User: The target is a Zeta toxin domain-containing protein from unclassified Gammaproteobacteria.

Target sequence: MAKFDSYKIGVNSELLQLESFYENRVLATFFAQQATRTLDIASRLLDPPIFNSSEFIEAVRYFVTKNRMPKVRIIVHDPPTIVKLGHRLVDLAGDLSSLIEIRKAGHEHKYYSECLLVADDMAFLHRLNGERSEATANFNDRRQSKYYLDEFNKMWDASVTDPNLRRINL

Starting binder: DDEDEDEELTVEDWEFLAEEVDISPLMIVKFLRKELKKSSDIEKIAKKFVKSLEKKMDDKKKAEIKKAKKKLIKVVKKYARVLKSQ

Backbone model:
């Protein structure tokens, strides 16, 4: 049974409690399927059980191909490890570099240990401890989403490019 | 175990971590980076990781880890091989 199949970004104002990486993957996928403008992700290793899942990757591909001006911004902490483990979102970003950008967290945020996904400035999925699966989410909370996005933007502005994430084009 | 060695993490491994044991790759990587500084014995390190989880988790989660112990050790060994090759 699809747990959140009746929920829509910008409609359902309910604080959701998630207790597993599976639930996180399902909800993140719904956000990517429903978003129309932006997806902003902060995750130290880009959480392969969530963000390297086939359904999430395809939802992001759909998001960036169906919308007029889509943007995905991703902050990670350990690009060499992510690349070595293999991550299809890194591959997709290399293919679609004007639409999907991955950056490395700057020194000011090297100890950031949370996981965050914000969709369309309206919906969020947040884990206070990235080593655990317990998360809160809301499909429609502009005030809380703005709070998270303001923190994300500080990290983004301090973030840097990383050679391990770079694709060489000729 | 050498003839069964798979250096690539697969979709099934991600599904296993998310659905069967609910274990974070971040937790695995942090543990392995610490332990690989001390030793190159991947098998021993992976078993040590699973033991440390059993000590930390509540009874319900501990039982799930115990059921999936062999597969979890295999996945952790795959992580260890990737990290060692850096």

Advisor: Every structure and binding outcome here comes from computation rather than experiment.

User: The first round swaps binder Leu17 to Lys, Asp22 to Ser and Arg33 to Ile. On the target, Leu17 grazes Pro49, Asp22 lies against Ser20 and Phe21 and hydrogen-bonds to Ser133 and the Phe21 backbone, and Arg33 bonds to Asp78 and Thr81. Is predicted binding better?

Advisor: No, far worse, and the model cannot place the binder reliably. Removing two polar anchors may be responsible, but no swap is isolated.

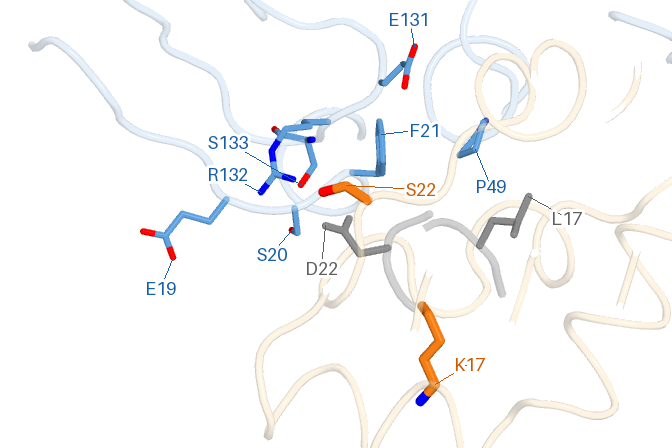
Asp22 to Ser and Leu17 to Lys, overlaid on the earlier pose near target Phe21, Pro49 and Ser133, with old side chains gray, new ones orange and target residues blue. Each close-up shows one of several predicted models, with close polar atoms joined by dashes; some don't hold up in repeat predictions, and the text doesn't count them.

User: Trp14, in the first helix, rests on target Pro48. Does Trp14 to Tyr make a better predicted binder?

Advisor: Yes, it does, and this becomes the incumbent. Tyr14 keeps the Pro48 contact, while binder Leu9 leaves target Leu85. Aromatic rings stack well on proline, and the smaller ring may fit more easily.

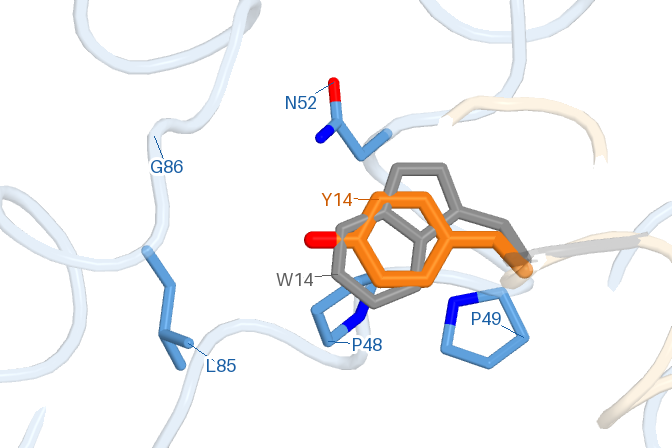
Trp14 to Tyr beside target Pro48, Pro49 and Asn52.

User: Next come Asp22 to Arg, Ser24 to Asp and Leu26 to Gly. Asp22 holds its hydrogen bonds, Ser24 touches target Phe21 and Glu131, and Leu26 covers Arg44, Leu45, Gly130 and Glu131. Does the modelled association weaken or strengthen?

Advisor: It weakens sharply, with no dependable pose. A reversed charge, an added charge and a deleted side chain arrive together, so any could contribute.

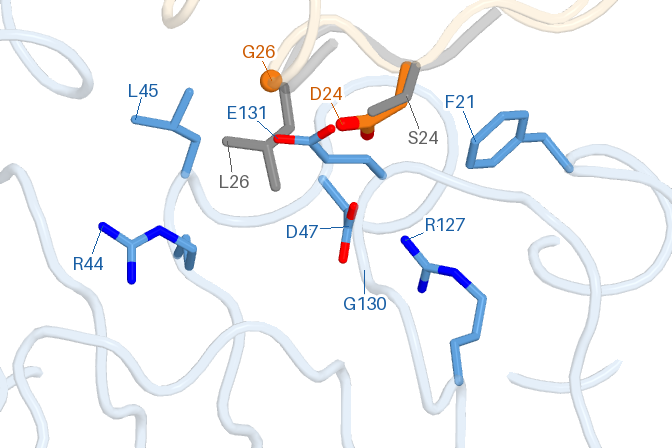
Ser24 to Asp and Leu26 to Gly near target Phe21, Leu45 and Glu131.

User: Take Leu26 to Glu, Arg33 to Lys and Val82 to Ile. Leu26 covers that same patch, Arg33 pairs with target Asp78, and Val82 meets Lys84 and Leu85. True or false: this would outperform the incumbent in predicted binding.

Advisor: True, and all three swaps carry forward. Glu26 lies along target Arg44, Leu45 and Gly130, though near the like-charged Asp47. Lys33 keeps the Asp78 salt bridge and Thr81 hydrogen bond, and Ile82 keeps both partners. A hydrogen bond to target Lys84 shifts from binder Ser85 to the Leu83 backbone. No single swap can claim the gain.

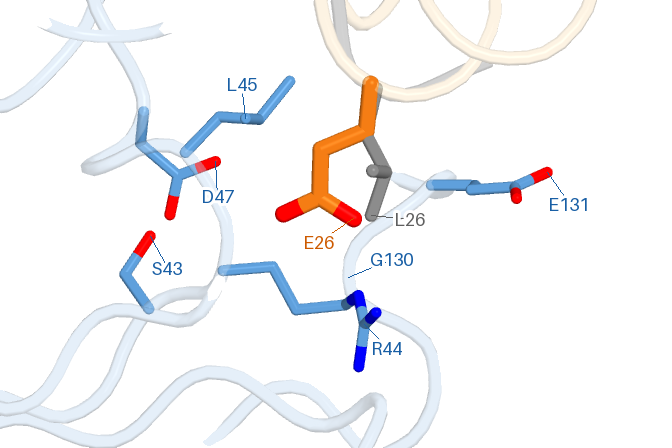
Leu26 to Glu among target Arg44, Leu45, Asp47 and Gly130.

User: Loop residue Ser24 touches target Phe21 and Glu131. Is binding expected to improve with Ser24 to Asp alone?

Advisor: No, it is far worse. Asp24 keeps both contacts but sits near target Asp47, while binder Glu26 gains a salt bridge to Arg44, leaves Gly130 and nears Glu131. Crowded negative charges are the likely cost.

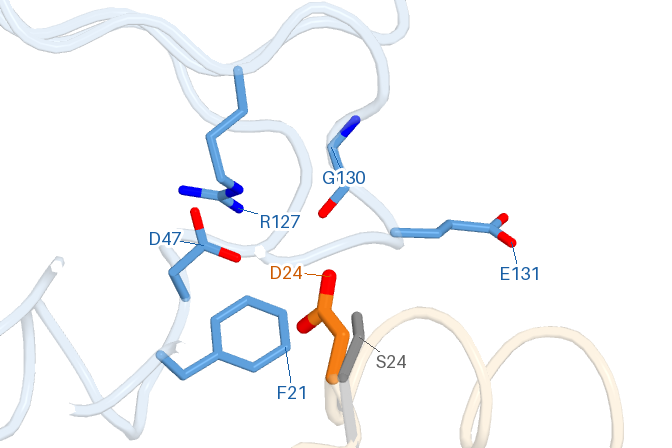
Ser24 to Asp near target Phe21, Asp47 and Glu131.

User: Leu9 brushes target Leu85, Val11 skims Ser54 and Arg88, and Asp22 bonds to Phe21 and Ser133. Do Leu9 to Lys, Val11 to Ser and Asp22 to Leu make a better predicted binder?

Advisor: No, a much worse one. Lys9 and Leu22 have no lasting contacts, and Ser11 only grazes Arg88. Leucine's side chain cannot hydrogen-bond, making position 22 the likeliest culprit.

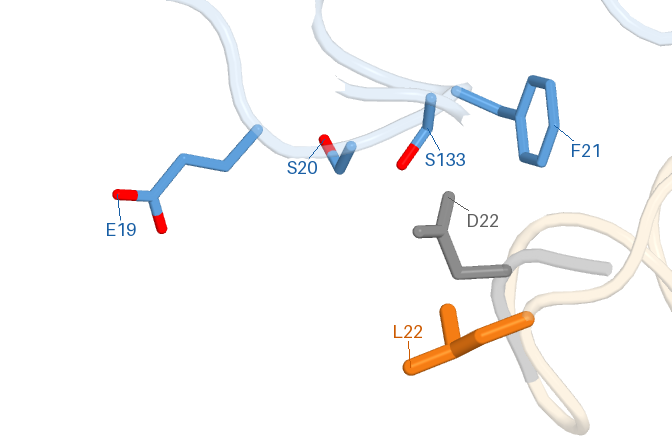
Asp22 to Leu beside target Ser20, Phe21 and Ser133.

User: In the incumbent, Tyr14 covers target Pro48, Pro49 and Asn52, Glu26 lies along Arg44, Leu45 and Gly130, and Lys30 pairs with Glu131. Do Tyr14 to Asp, Glu26 to Gly and Lys30 to Glu weaken or strengthen the computed association?

Advisor: Neither, so the incumbent stays. Gly26 and Glu30 hardly reach the target, but Asp14 keeps both prolines and hydrogen-bonds to Asn52. Binder Ser24 also bonds to the Glu131 backbone, and Val29 reaches Thr81. These gains may offset the losses.

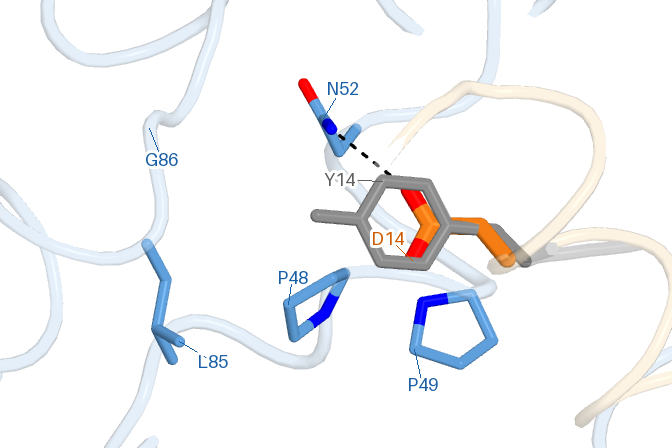
Tyr14 to Asp beside target Pro48, Pro49 and Asn52.

User: Consider Leu9 to Met, Glu19 to Lys and Val29 to Ala. Leu9 brushes target Leu85, Glu19 touches Tyr22 and pairs with Arg25, and Val29 rests on Leu45. True or false: this would beat the incumbent in the predictions.

Advisor: False, it falls far short. Met9 still only brushes Leu85, Lys19 faces the positive Arg25, Ala29 nearly loses Leu45, and binder Ala18 leaves Phe21. Repulsion and thinner hydrophobic packing could both matter.

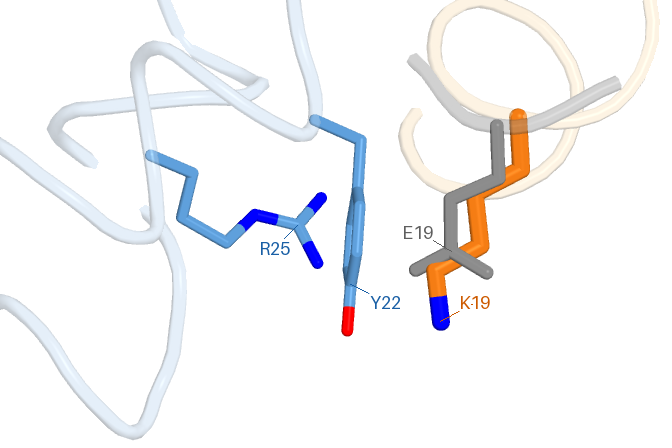
Glu19 to Lys near target Tyr22 and Arg25.

User: Val11 skims target Arg88, Glu19 pairs with Arg25, and Lys33 bonds to Asp78 and Thr81. Is predicted binding better with Val11 to Asp, Glu19 to Lys and Lys33 to Arg?

Advisor: No, about the same. Asp11 forms a salt bridge with Arg88, Arg33 keeps both bonds, and Lys19 stays on Tyr22 while binder Glu15 takes over Arg25. Lys19 therefore seems tolerable in some settings.

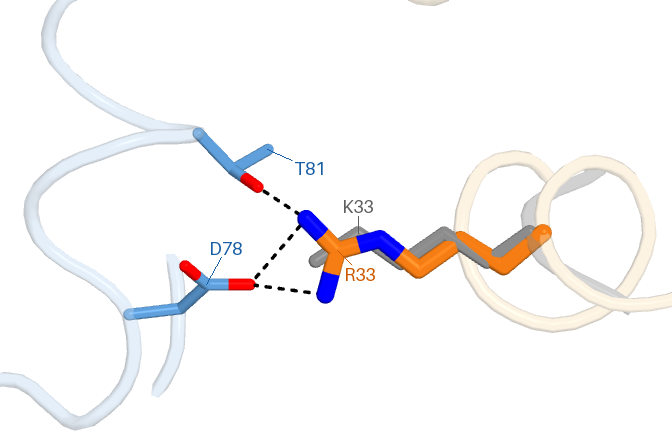
Lys33 to Arg beside target Asp78 and Thr81.

User: Pro25, at the start of the second helix, sits against target Pro48 and Pro49. Does Pro25 to Leu make a better predicted binder?

Advisor: No, a worse one. Leu25 touches Leu45, Pro48 and Leu85 but loses Pro49. Proline's compact, rigid ring probably helps set the helix in place.

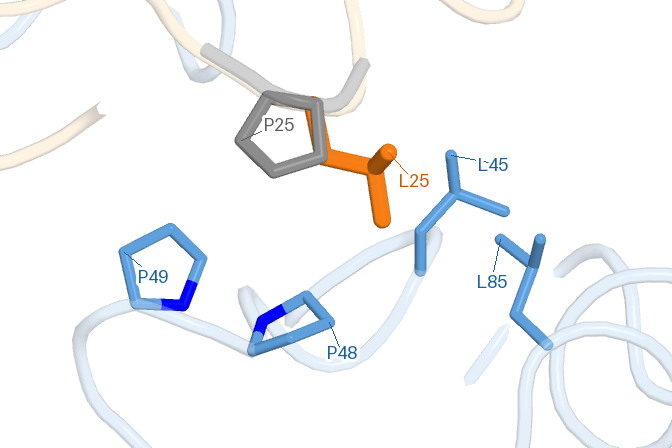
Pro25 to Leu among target Leu45, Pro48, Pro49 and Leu85.

User: Glu26 spans target Arg44, Leu45 and Gly130, near Asp47. Does Glu26 to Ser weaken or strengthen the modelled association?

Advisor: It weakens it. Ser26 retains only Leu45. Lost reach probably matters, although the earlier glycine variant ties, perhaps helped by its accompanying swaps.

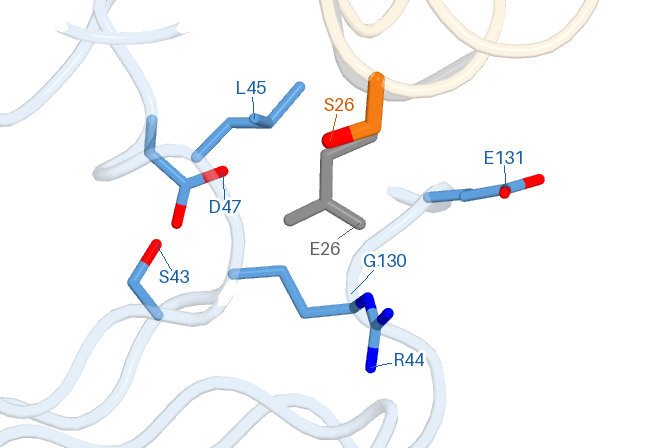
Glu26 to Ser near target Arg44, Leu45 and Gly130.

User: Leu17 just grazes target Pro49. True or false: Leu17 to Ile would outperform the incumbent in computed binding.

Advisor: False, it would underperform. Ile17 grazes Pro49 too, while binder Asp22 stops resting against Phe21. Branching near the backbone may nudge the helix, but the contacts explain little.

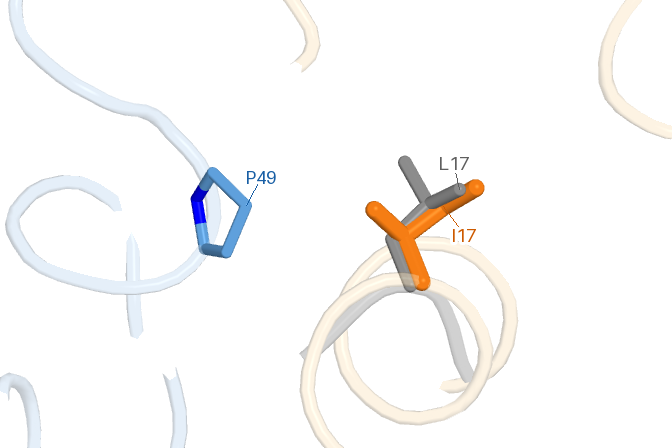
Leu17 to Ile beside target Pro49.

User: Is binding expected to improve with Glu26 to Pro, where the glutamate meets target Arg44, Leu45 and Gly130?

Advisor: No, it is far worse. Pro26 keeps only Leu45, as serine does, so the extra penalty may reflect backbone strain from consecutive prolines.

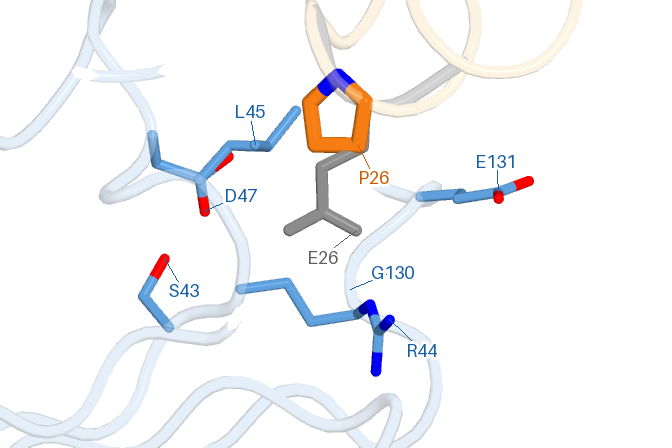
Glu26 to Pro near target Arg44, Leu45 and Gly130.

User: Ile82, in the fourth helix, lies against target Lys84 and Leu85. Does Ile82 to Asp make a better predicted binder?

Advisor: No, a worse one. Asp82 keeps Leu85 but loses Lys84, forming no salt bridge. This spot apparently prefers a nonpolar group against leucine and lysine's carbon chain.

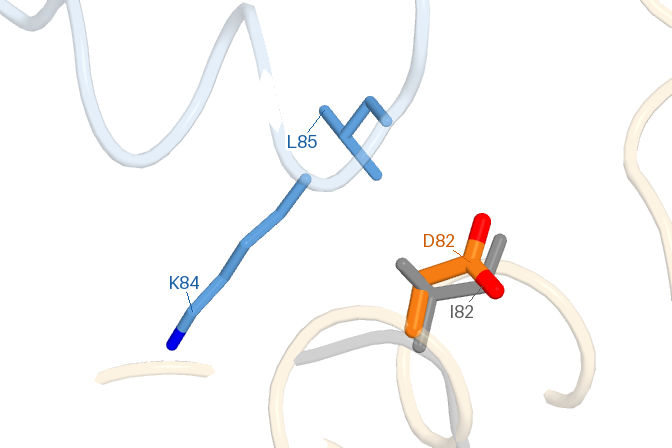
Ile82 to Asp beside target Lys84 and Leu85.

User: Tyr79 also leans on target Leu85. Does Tyr79 to Thr weaken or strengthen the computed association?

Advisor: It does neither. Thr79 scarcely reaches Leu85, while binder Ser24 and Val29 gain contacts with Glu131 and Thr81. The ring appears dispensable.

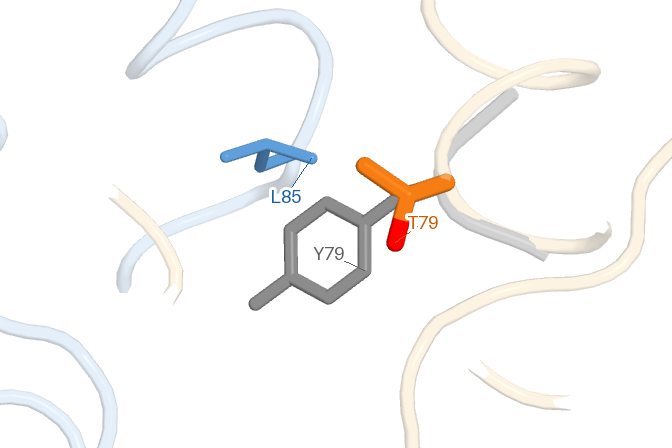
Tyr79 to Thr beside target Leu85.

User: Take Glu15 to Asp, Glu26 to Leu and Glu54 to Ile. Glu15 brushes target Arg25, Glu26 spans Arg44, Leu45 and Gly130, and Glu54 has no stable partner. True or false: this would surpass the incumbent in predicted binding.

Advisor: False, the two would tie. Asp15 pairs with Arg25, Leu26 covers the patch plus Glu131, and Ile54 stays clear. This suggests that position 26 need not be charged.

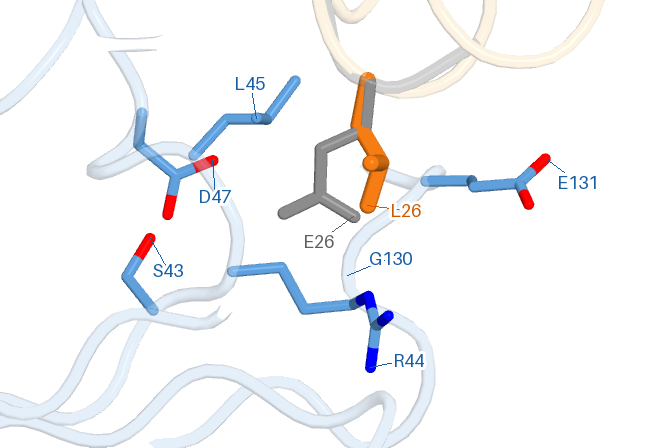
Glu26 to Leu among target Arg44, Leu45, Gly130 and Glu131.

User: Pro25 meets target Pro48 and Pro49, Met27 grazes Glu131, and Lys30 pairs with Glu131. Is modelled binding better with Pro25 to Ile, Met27 to His and Lys30 to Glu?

Advisor: No, far worse. Ile25 keeps both prolines and His27 rests on Glu131, but Glu30 loses the salt bridge. Since Glu30 also appears in a tie, losing proline's rigidity may contribute.

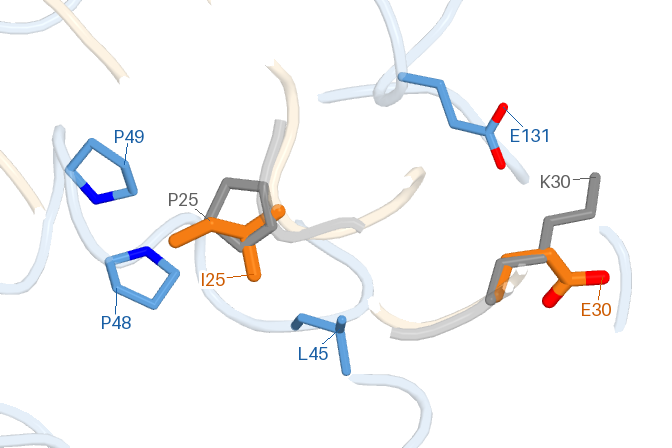
Pro25 to Ile and Lys30 to Glu near target Pro48, Pro49 and Glu131.

User: Which design comes out best, and what does this target want?

Advisor: The round four incumbent, carrying Trp14 to Tyr, Leu26 to Glu, Arg33 to Lys and Val82 to Ile, is predicted to bind far better than the start.

Its sequence: DDEDEDEELTVEDYEFLAEEVDISPEMIVKFLKKELKKSSDIEKIAKKFVKSLEKKMDDKKKAEIKKAKKKLIKVVKKYARILKSQ

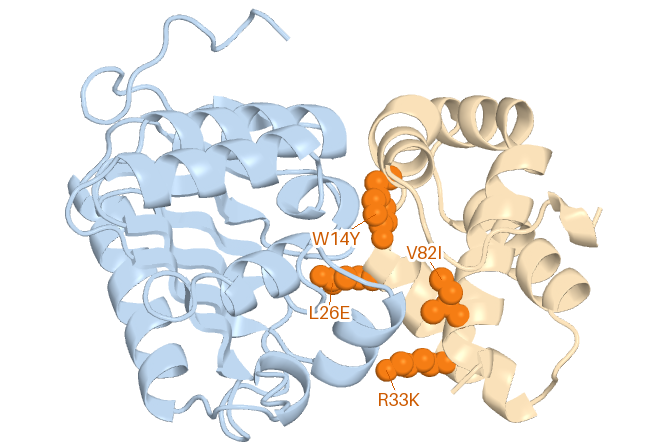
The final complex, with the target pale blue, the binder pale orange and side chains changed from the start as orange spheres.

The predictions favor a binder with Asp22 hydrogen-bonding to target Phe21 and Ser133, small neutral Ser24 near Asp47, and Tyr14 and rigid Pro25 against Pro48 and Pro49. They favor Glu or Leu at 26 across target Arg44 and Leu45, Lys or Arg at 33 for Asp78, and nonpolar residues at 29 and 82 for Leu45 and Leu85. The binder's Glu19 and Lys30 salt bridges and Tyr79 ring appear more negotiable.

They disfavor Asp at 24 or 82, Ser or Pro at 26, Ile at 17 and replacing Pro25. Every variant lacking Asp22 also fares far worse, though always alongside other swaps.